Q: The target is a multidrug transporter from Gammaproteobacteria, possibly just one domain of it: MANHVLLNSAEHSDLRIITERSDEFGDNLWFSPTFVDEMRSVQAHYPIVFHKDQSTAQFTPVALFGFQQNENLFLQSNQWNASYIPLSVQRMPFFIGRQNITTDGVTEQQRVITLDIDSPRVSKTQGIELFLEYGGNSQYLEDIAAILETLHHGMQGNEAFVNTLVSLNLLETMNLDITLDNGANHQLVGFYTINEDVLNNLSPDNIVQLHNAGYLQAAYLILASQVHFNDLVALKNRLVSQTV

The starting minibinder is: MTFEELMELFQEENRKRQGGEDEFEFDPFELFFALMAFFQRARRSGKKDKYKEEMEAFDDYFFQ

Predicted structure:
Amino acid sequence: MANHVLLNSAEHSDLRIITERSDEFGDNLWFSPTFVDEMRSVQAHYPIVFHKDQSTAQFTPVALFGFQQNENLFLQSNQWNASYIPLSVQRMPFFIGRQNITTDGVTEQQRVITLDIDSPRVSKTQGIELFLEYGGNSQYLEDIAAILETLHHGMQGNEAFVNTLVSLNLLETMNLDITLDNGANHQLVGFYTINEDVLNNLSPDNIVQLHNAGYLQAAYLILASQVHFNDLVALKNRLVSQTV
Amino acid sequence: MTFEELMELFQEENRKRQGGEDEFEFDPFELFFALMAFFQRARRSGKKDKYKEEMEAFDDYFFQ
Repeated sequence: MANHVLLNSAEHSDLRIITERSDEFGDNLWFSPTFVDEMRSVQAHYPIVFHKDQSTAQFTPVALFGFQQNENLFLQSNQWNASYIPLSVQRMPFFIGRQNITTDGVTEQQRVITLDIDSPRVSKTQGIELFLEYGGNSQYLEDIAAILETLHHGMQGNEAFVNTLVSLNLLETMNLDITLDNGANHQLVGFYTINEDVLNNLSPDNIVQLHNAGYLQAAYLILASQVHFNDLVALKNRLVSQTV
Repeated sequence: MTFEELMELFQEENRKRQGGEDEFEFDPFELFFALMAFFQRARRSGKKDKYKEEMEAFDDYFFQ
């Protein structure tokens, strides 16, 4: 299926990464996962909603880029038309792996950097180098490692965030009906958002609980982000007028 | 197949390919994103028929 490898400075010393944004490089994403500490940056550009895993009933906060699969309305002319790109997108084609290392009968789990070696971003001739000529990591690779570390900790924090929202009944289904300028209709279903009425009527103790965890700020950032649905509709209308 | 079975299949195939000291598991949240990236590339390269069942399992997860 896919070919993901451990990043190895000897084996991958000549690899470069193409950092342009386009469908060709897999950037036509409908949405991507996000996390509480990223939401201040994400809220400035994207609607933030929750996707529900039907098998586990677990929610994940996500940034929306479009209204349907393989649609990224920010992607225009080989660039991402926003000043902030979510970290889960920025780190591609690198992924976080876990490796069990056994030393003298004691097994420890280490986080490792893995690479989608078949990614169209991987090149031997174009892009930003991973490893310096005389050894050592490039600044680009160091930045990727920092992004992956931030993602790991941020995404781990999502469980506590979501469980708190669920325990306080703060998630509700979101059904969005849009009509484009050409008369076409889209319906966004299967996502969730913050129940503002419940939030506004929480007990003082529950408000303090949310505040102390940083979740009260996150909840209002998610609500405020919803004005960006108007931006997505405008981008979609522009796209439809250009493709006819 | 279910989306959970698809994730397990993806992880198992990658683990088998690496083997030995290079064996690893994806961090849990990565499986979804790795599958998304893989299927987008498969669609672009004309491999839709080869992975039709797997893509349907992934798409059903999105369009519930």

A: Every structure and change in binding described here is predicted, not measured.

Q: What happens with F24->K and F62->Y in the binder?

A: Predicted affinity falls steeply, and the mutant cannot be placed reliably on the target. Binder F24 normally lies against target H4, V5, L6 and T114, and binder F62 against target W30 and F31. A charged lysine may suit its partly nonpolar site poorly, but either mutation could be responsible.

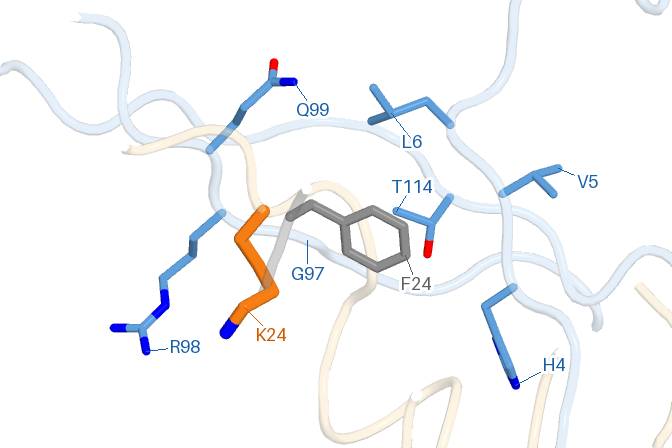
F24->K is overlaid on the parent's pose near target H4, V5, L6 and T114, with the old side chain gray, the new one orange and target residues blue. The close-ups each come from a single predicted structure, whose polar contacts are dashed; only those that persist from model to model count as bonds in the text.

Q: How about N14->F with Y51->F?

A: The pair is predicted to be harmful. In the binder's first helix, F14 reaches target L6 and T114 but cannot make asparagine's hydrogen bond to the target H4 backbone. The binder's loop also loses backbone hydrogen bonds to target Q99, and position 51 stops grazing target M1. The lost bonds may outweigh the added packing.

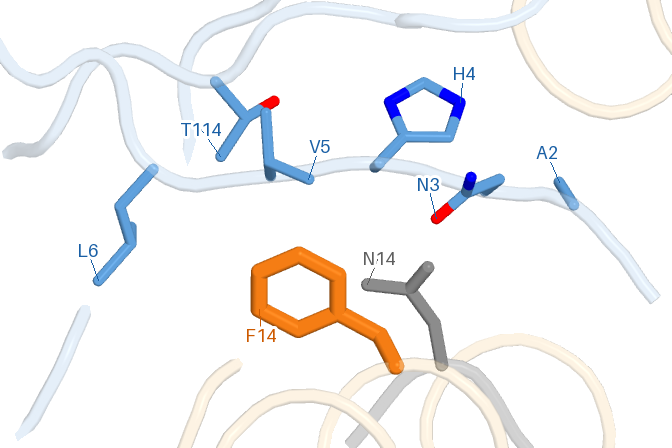
N14->F is shown with target H4, L6 and T114.

Q: What does F38->G do?

A: Predicted affinity falls. F38, in the binder's second helix, rests against target M1 and A2, whereas glycine hardly reaches M1. Removing the ring probably loosens the hold on the target's N-terminus, and glycine may also weaken the helix.

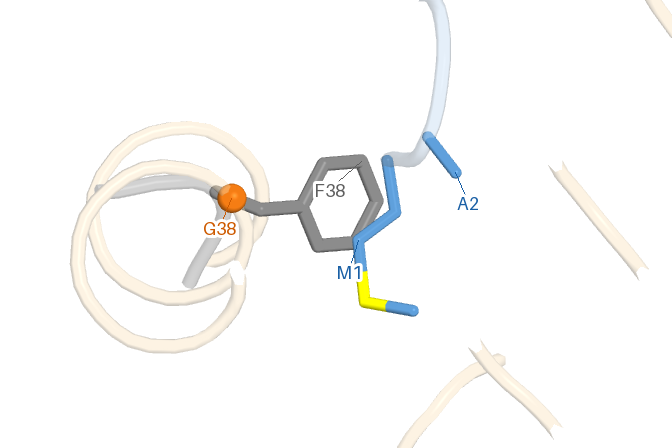
F38->G appears beside target M1 and A2.

Q: And E4->R?

A: It is predicted to be harmless, with no gain. Binder E4 only brushes target S55, and arginine only brushes target T56, so the charge reversal seems too peripheral to matter.

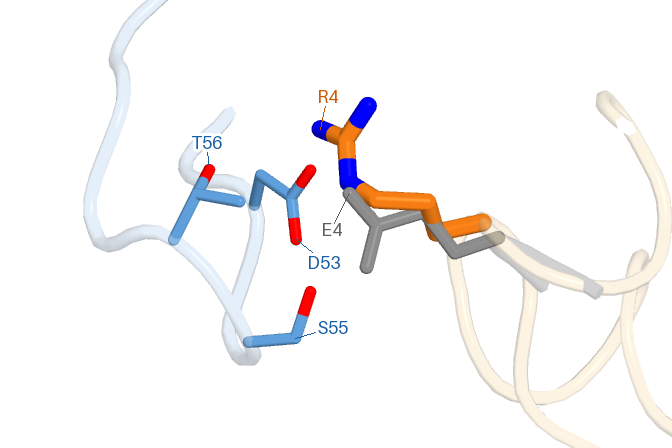
Target D53, S55 and T56 are drawn near E4->R.

Q: What about F24->M in the binder's loop?

A: Predicted affinity holds about steady. Methionine keeps the contact with target T114 but gives up target H4, V5 and L6. New packing between the binder's first helix and target M1, A2 and H4 may compensate. The starting design remains the parent sequence.

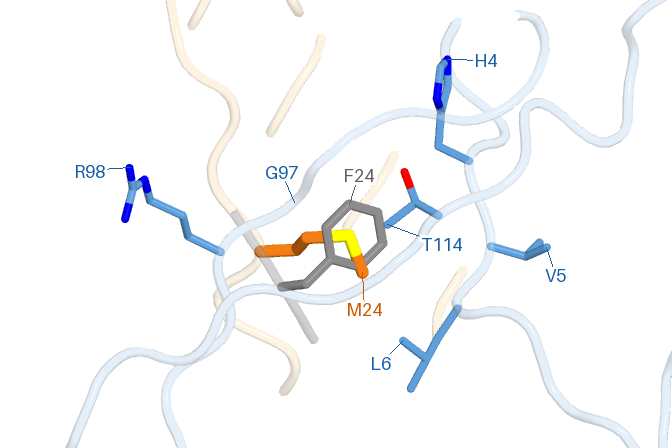
F24->M is shown among target H4, V5, L6 and T114.

Q: How does the mutant with E25->K and E30->A fare?

A: It is predicted to be very harmful, and no dependable binding arrangement emerges. Binder E25 pairs with target R98 through backbone atoms, which lysine also has. Binder E30 forms a salt bridge with target R91, lies against target F95 and I96, and hydrogen-bonds to the latter's backbone. Alanine lacks that carboxylate, making it the likelier cause, though the pair leaves this unresolved.

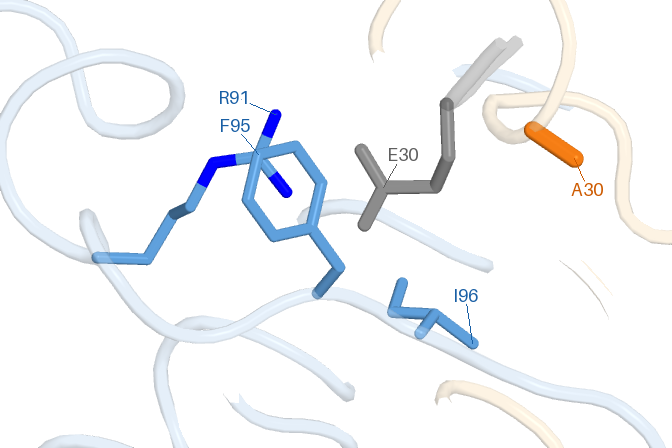
E30->A is overlaid on the parent's pose beside target R91, F95 and I96.

Q: What comes of M36->Q?

A: Predicted affinity rises, and this mutant becomes the parent sequence. Both side chains sit against target L29, so the local contact does not explain the gain. Elsewhere, binder F33 reaches target M155 and the binder Y61 backbone hydrogen-bonds to target H51, while binder F32 leaves target F31.

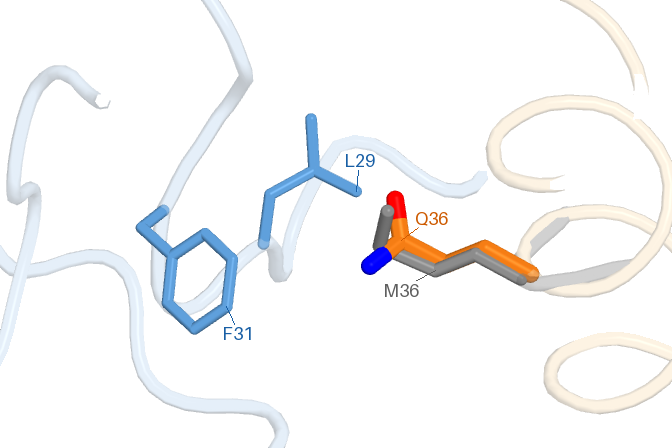
M36->Q appears with target L29 and F31.

Q: And D27->F, Q40->Y and R41->V together?

A: Predicted affinity falls a long way. Binder D27 loses its salt bridge to target R98 and its hydrogen bonds to target I96 and H152, although the new ring packs there. Binder V41 cannot keep the salt bridge to target D116, and position 40 moves its hydrogen bonding from target N28 to the backbone of target D23 and E24. Lost charge pairing is a plausible cause.

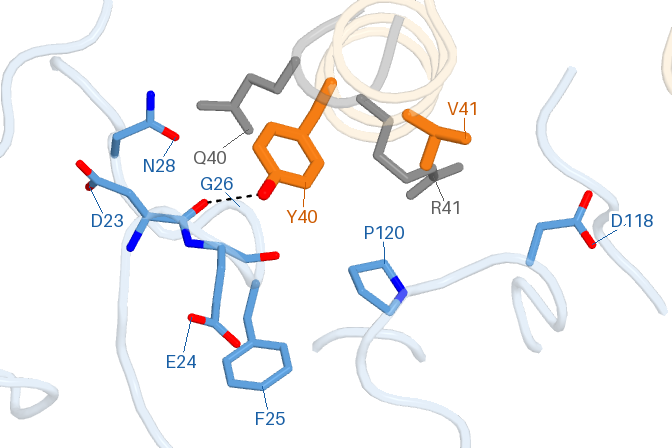
Q40->Y and R41->V are shown with target D23, E24, G26, N28, D118 and P120.

Q: What about E4->H, E30->Y and F38->M?

A: This set is predicted to be strongly harmful. Binder H4 gains hydrogen bonds to target D53 and S55, and binder M38 still covers target M1 and A2. Binder Y30 stays against target F95 and I96 but loses the salt bridge to target R91 and the bond to the I96 backbone. As with alanine, suspicion falls on the missing carboxylate.

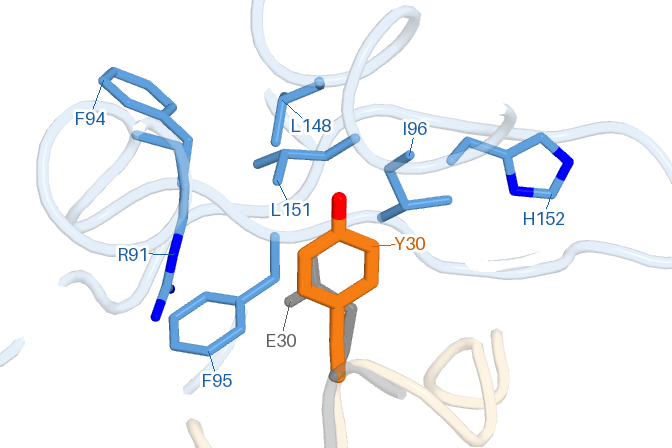
Target R91, F95, I96 and L148 are drawn around E30->Y.

Q: How do Q18->N and F62->I do?

A: Together they are predicted to be helpful, and both enter the parent sequence. Binder N18 keeps the hydrogen bond to the target H4 backbone but leaves target V5. In the binder's third helix, I62 stays against target W30 and F31 but leaves target Q69. The smaller side chains may fit more easily, though the contacts offer no clear reason.

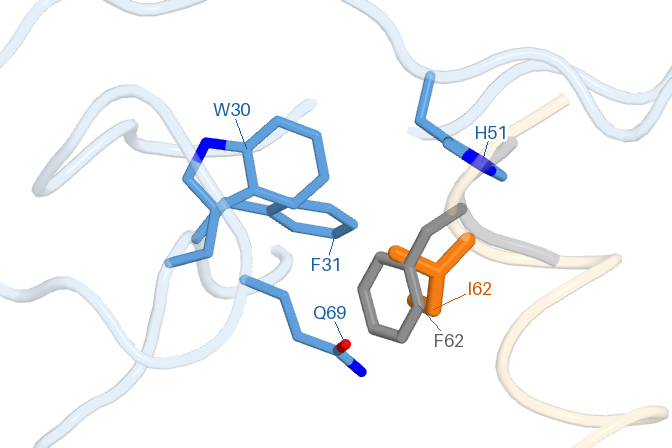
F62->I is shown beside target W30, F31, H51 and Q69.

Q: What does F26->M change?

A: Predicted affinity barely moves, and the parent sequence keeps F26. This binder loop residue spans target H4, F95, I96, G97 and T114, while methionine retains only F95. New contacts from binder E13 and N14 to the target's N-terminus may offset the loss.

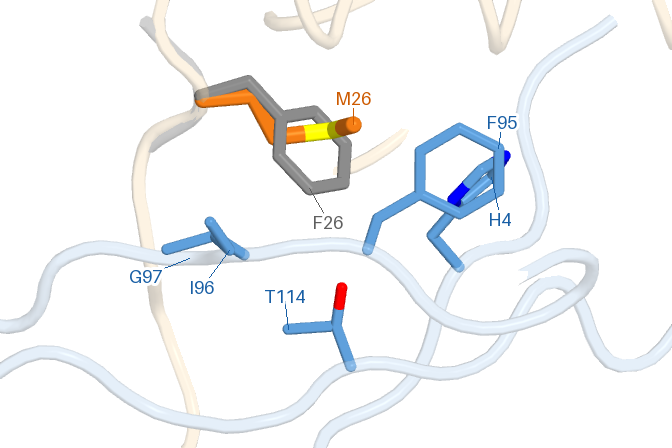
F26->M appears among target H4, F95, I96, G97 and T114.

Q: And F29->V with D59->Y?

A: Predicted affinity falls. Binder F29 leans on a target helix at L151, H152 and M155, which the shorter valine scarcely reaches. Binder Y59 replaces a hydrogen bond to target Q69 with packing. Either loss could contribute.

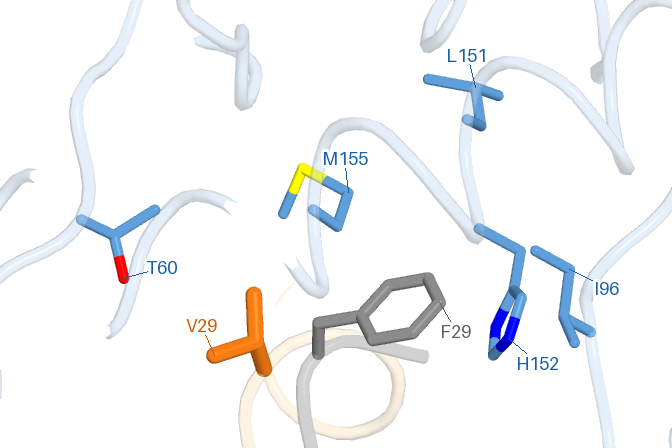
F29->V is shown with target T60, L151, H152 and M155.

Q: What happens with F10->Y, R17->Q and F24->V?

A: The combination is predicted to be harmless, but is not carried forward. Binder Y10 keeps its packing and adds a hydrogen bond to target H4, while position 17 stays marginal. Binder V24 meets target L6, G97 and V112, suggesting again that a nonpolar side chain can serve here without a ring.

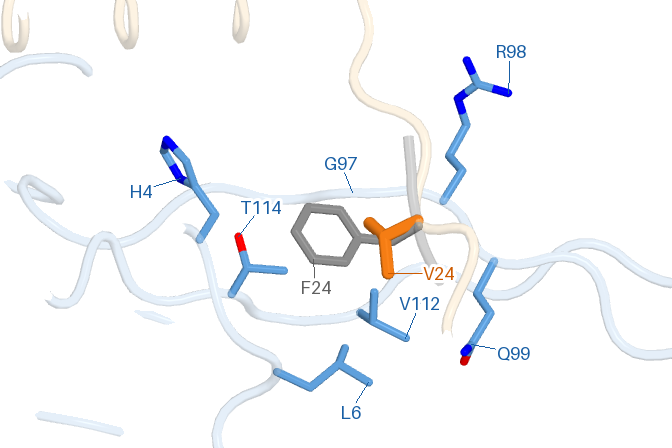
F24->V appears near target H4, L6, G97, V112 and T114.

Q: What about R41->Q alone?

A: Predicted affinity is essentially unchanged, and the parent sequence keeps R41. Glutamine gives up the salt bridge to target D116 and the contact with target D118, only skimming target P120. That bridge appears dispensable, which points toward binder position 27 or 40 in the earlier mutant containing R41->V.

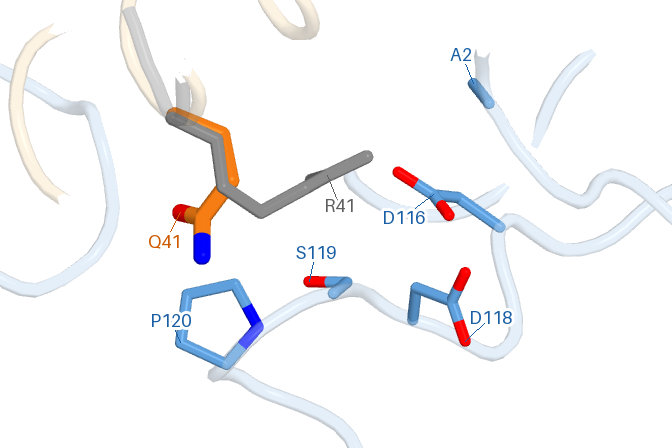
Target D116, D118 and P120 are drawn beside R41->Q.

Q: How does the mutant with R17->F, F26->W and D27->I fare?

A: Its predicted affinity falls sharply, and the binder shifts position. Binder F17 meets target N3, but binder W26 keeps only target H4 and F95, and binder F29 leaves target L151 and H152. Binder I27 touches target I96 and forfeits the salt bridge to target R98. That loss echoes D27->F, although tryptophan's bulk may also matter.

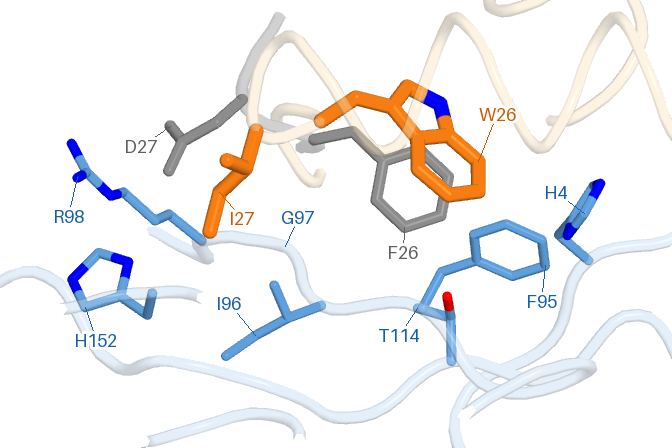
F26->W and D27->I are shown with target H4, F95, I96, R98 and H152.

Q: And R17->P, F33->M and Y61->F?

A: Predicted affinity stays level, so the parent sequence stands. Binder R17 has little contact to lose, and binder F61 keeps tyrosine's contacts with target H51 and D53, suggesting the hydroxyl is unnecessary. Binder M33 retains target P33 and S88 but leaves target R91, M92 and M155. A new salt bridge from binder E25 to target R98 may help balance this.

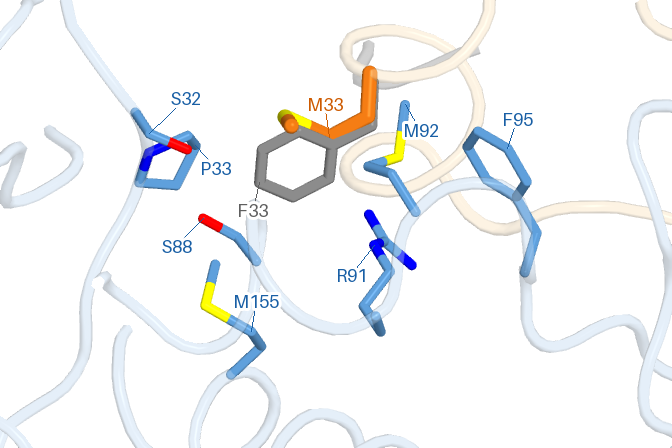
F33->M appears among target P33, S88, R91, M92 and M155.

Q: What about F33->M with K48->E and F63->N?

A: Predicted affinity rises, and all three mutations are kept. Here binder M33 meets target F95 as well as P33 and S88. Binder N63 trades the ring's packing against target W30 and Q69 for a hydrogen bond to Q69, while position 48 has no lasting contact either way. Since F33->M also occurs in a neutral mutant, the other mutations may matter, but none can be credited alone.

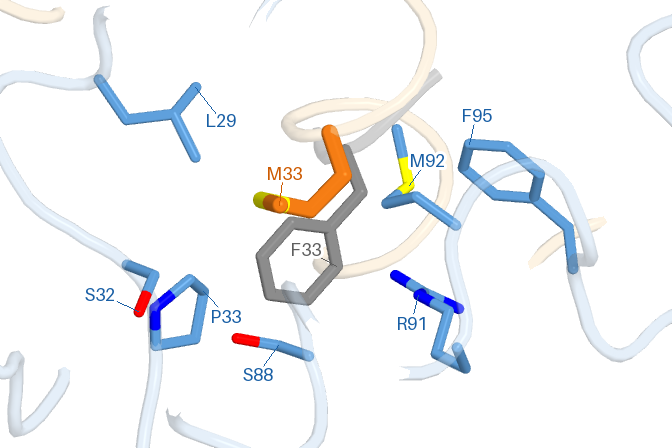
F33->M is shown with target P33, S88, R91, M92 and F95.

Q: Which design is best overall?

A: The one carrying Q18->N, F33->M, M36->Q, K48->E, F62->I and F63->N, with a confidently modelled interface and predicted affinity far above that of the start: MTFEELMELFQEENRKRNGGEDEFEFDPFELFMALQAFFQRARRSGKEDKYKEEMEAFDDYINQ

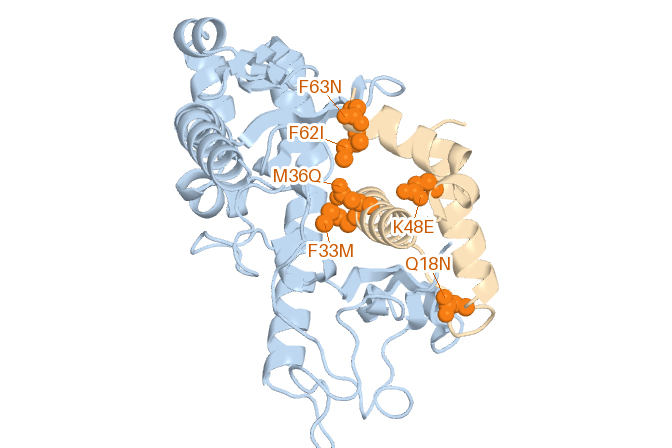
The whole complex shows the target in pale blue and the binder in pale orange, with side chains that differ from the start as orange spheres.

Q: What does this target want from a binder?

A: The predictions favor acidic side chains at binder positions 27 and 30, facing target R98 and R91. Every mutant replacing either fares far worse, though each also carries other mutations. They also favor large nonpolar side chains at binder 38, against the target's N-terminus, and probably at 29, against target L151 and M155, along with a hydrogen-bonding amide at 14, beside target H4.

Glutamine is preferred to methionine at binder 36. Asparagines at 18 and 63, methionine at 33 and isoleucine at 62, against target W30 and F31, belong to favored combinations. Binder positions 24 and 26 accept smaller nonpolar residues, and 4, 17 and 41 show some freedom.

The predictions argue against glycine at binder 38 and, less certainly, against removing either key acid, shrinking 29, putting a ring at 14 or placing lysine at 24.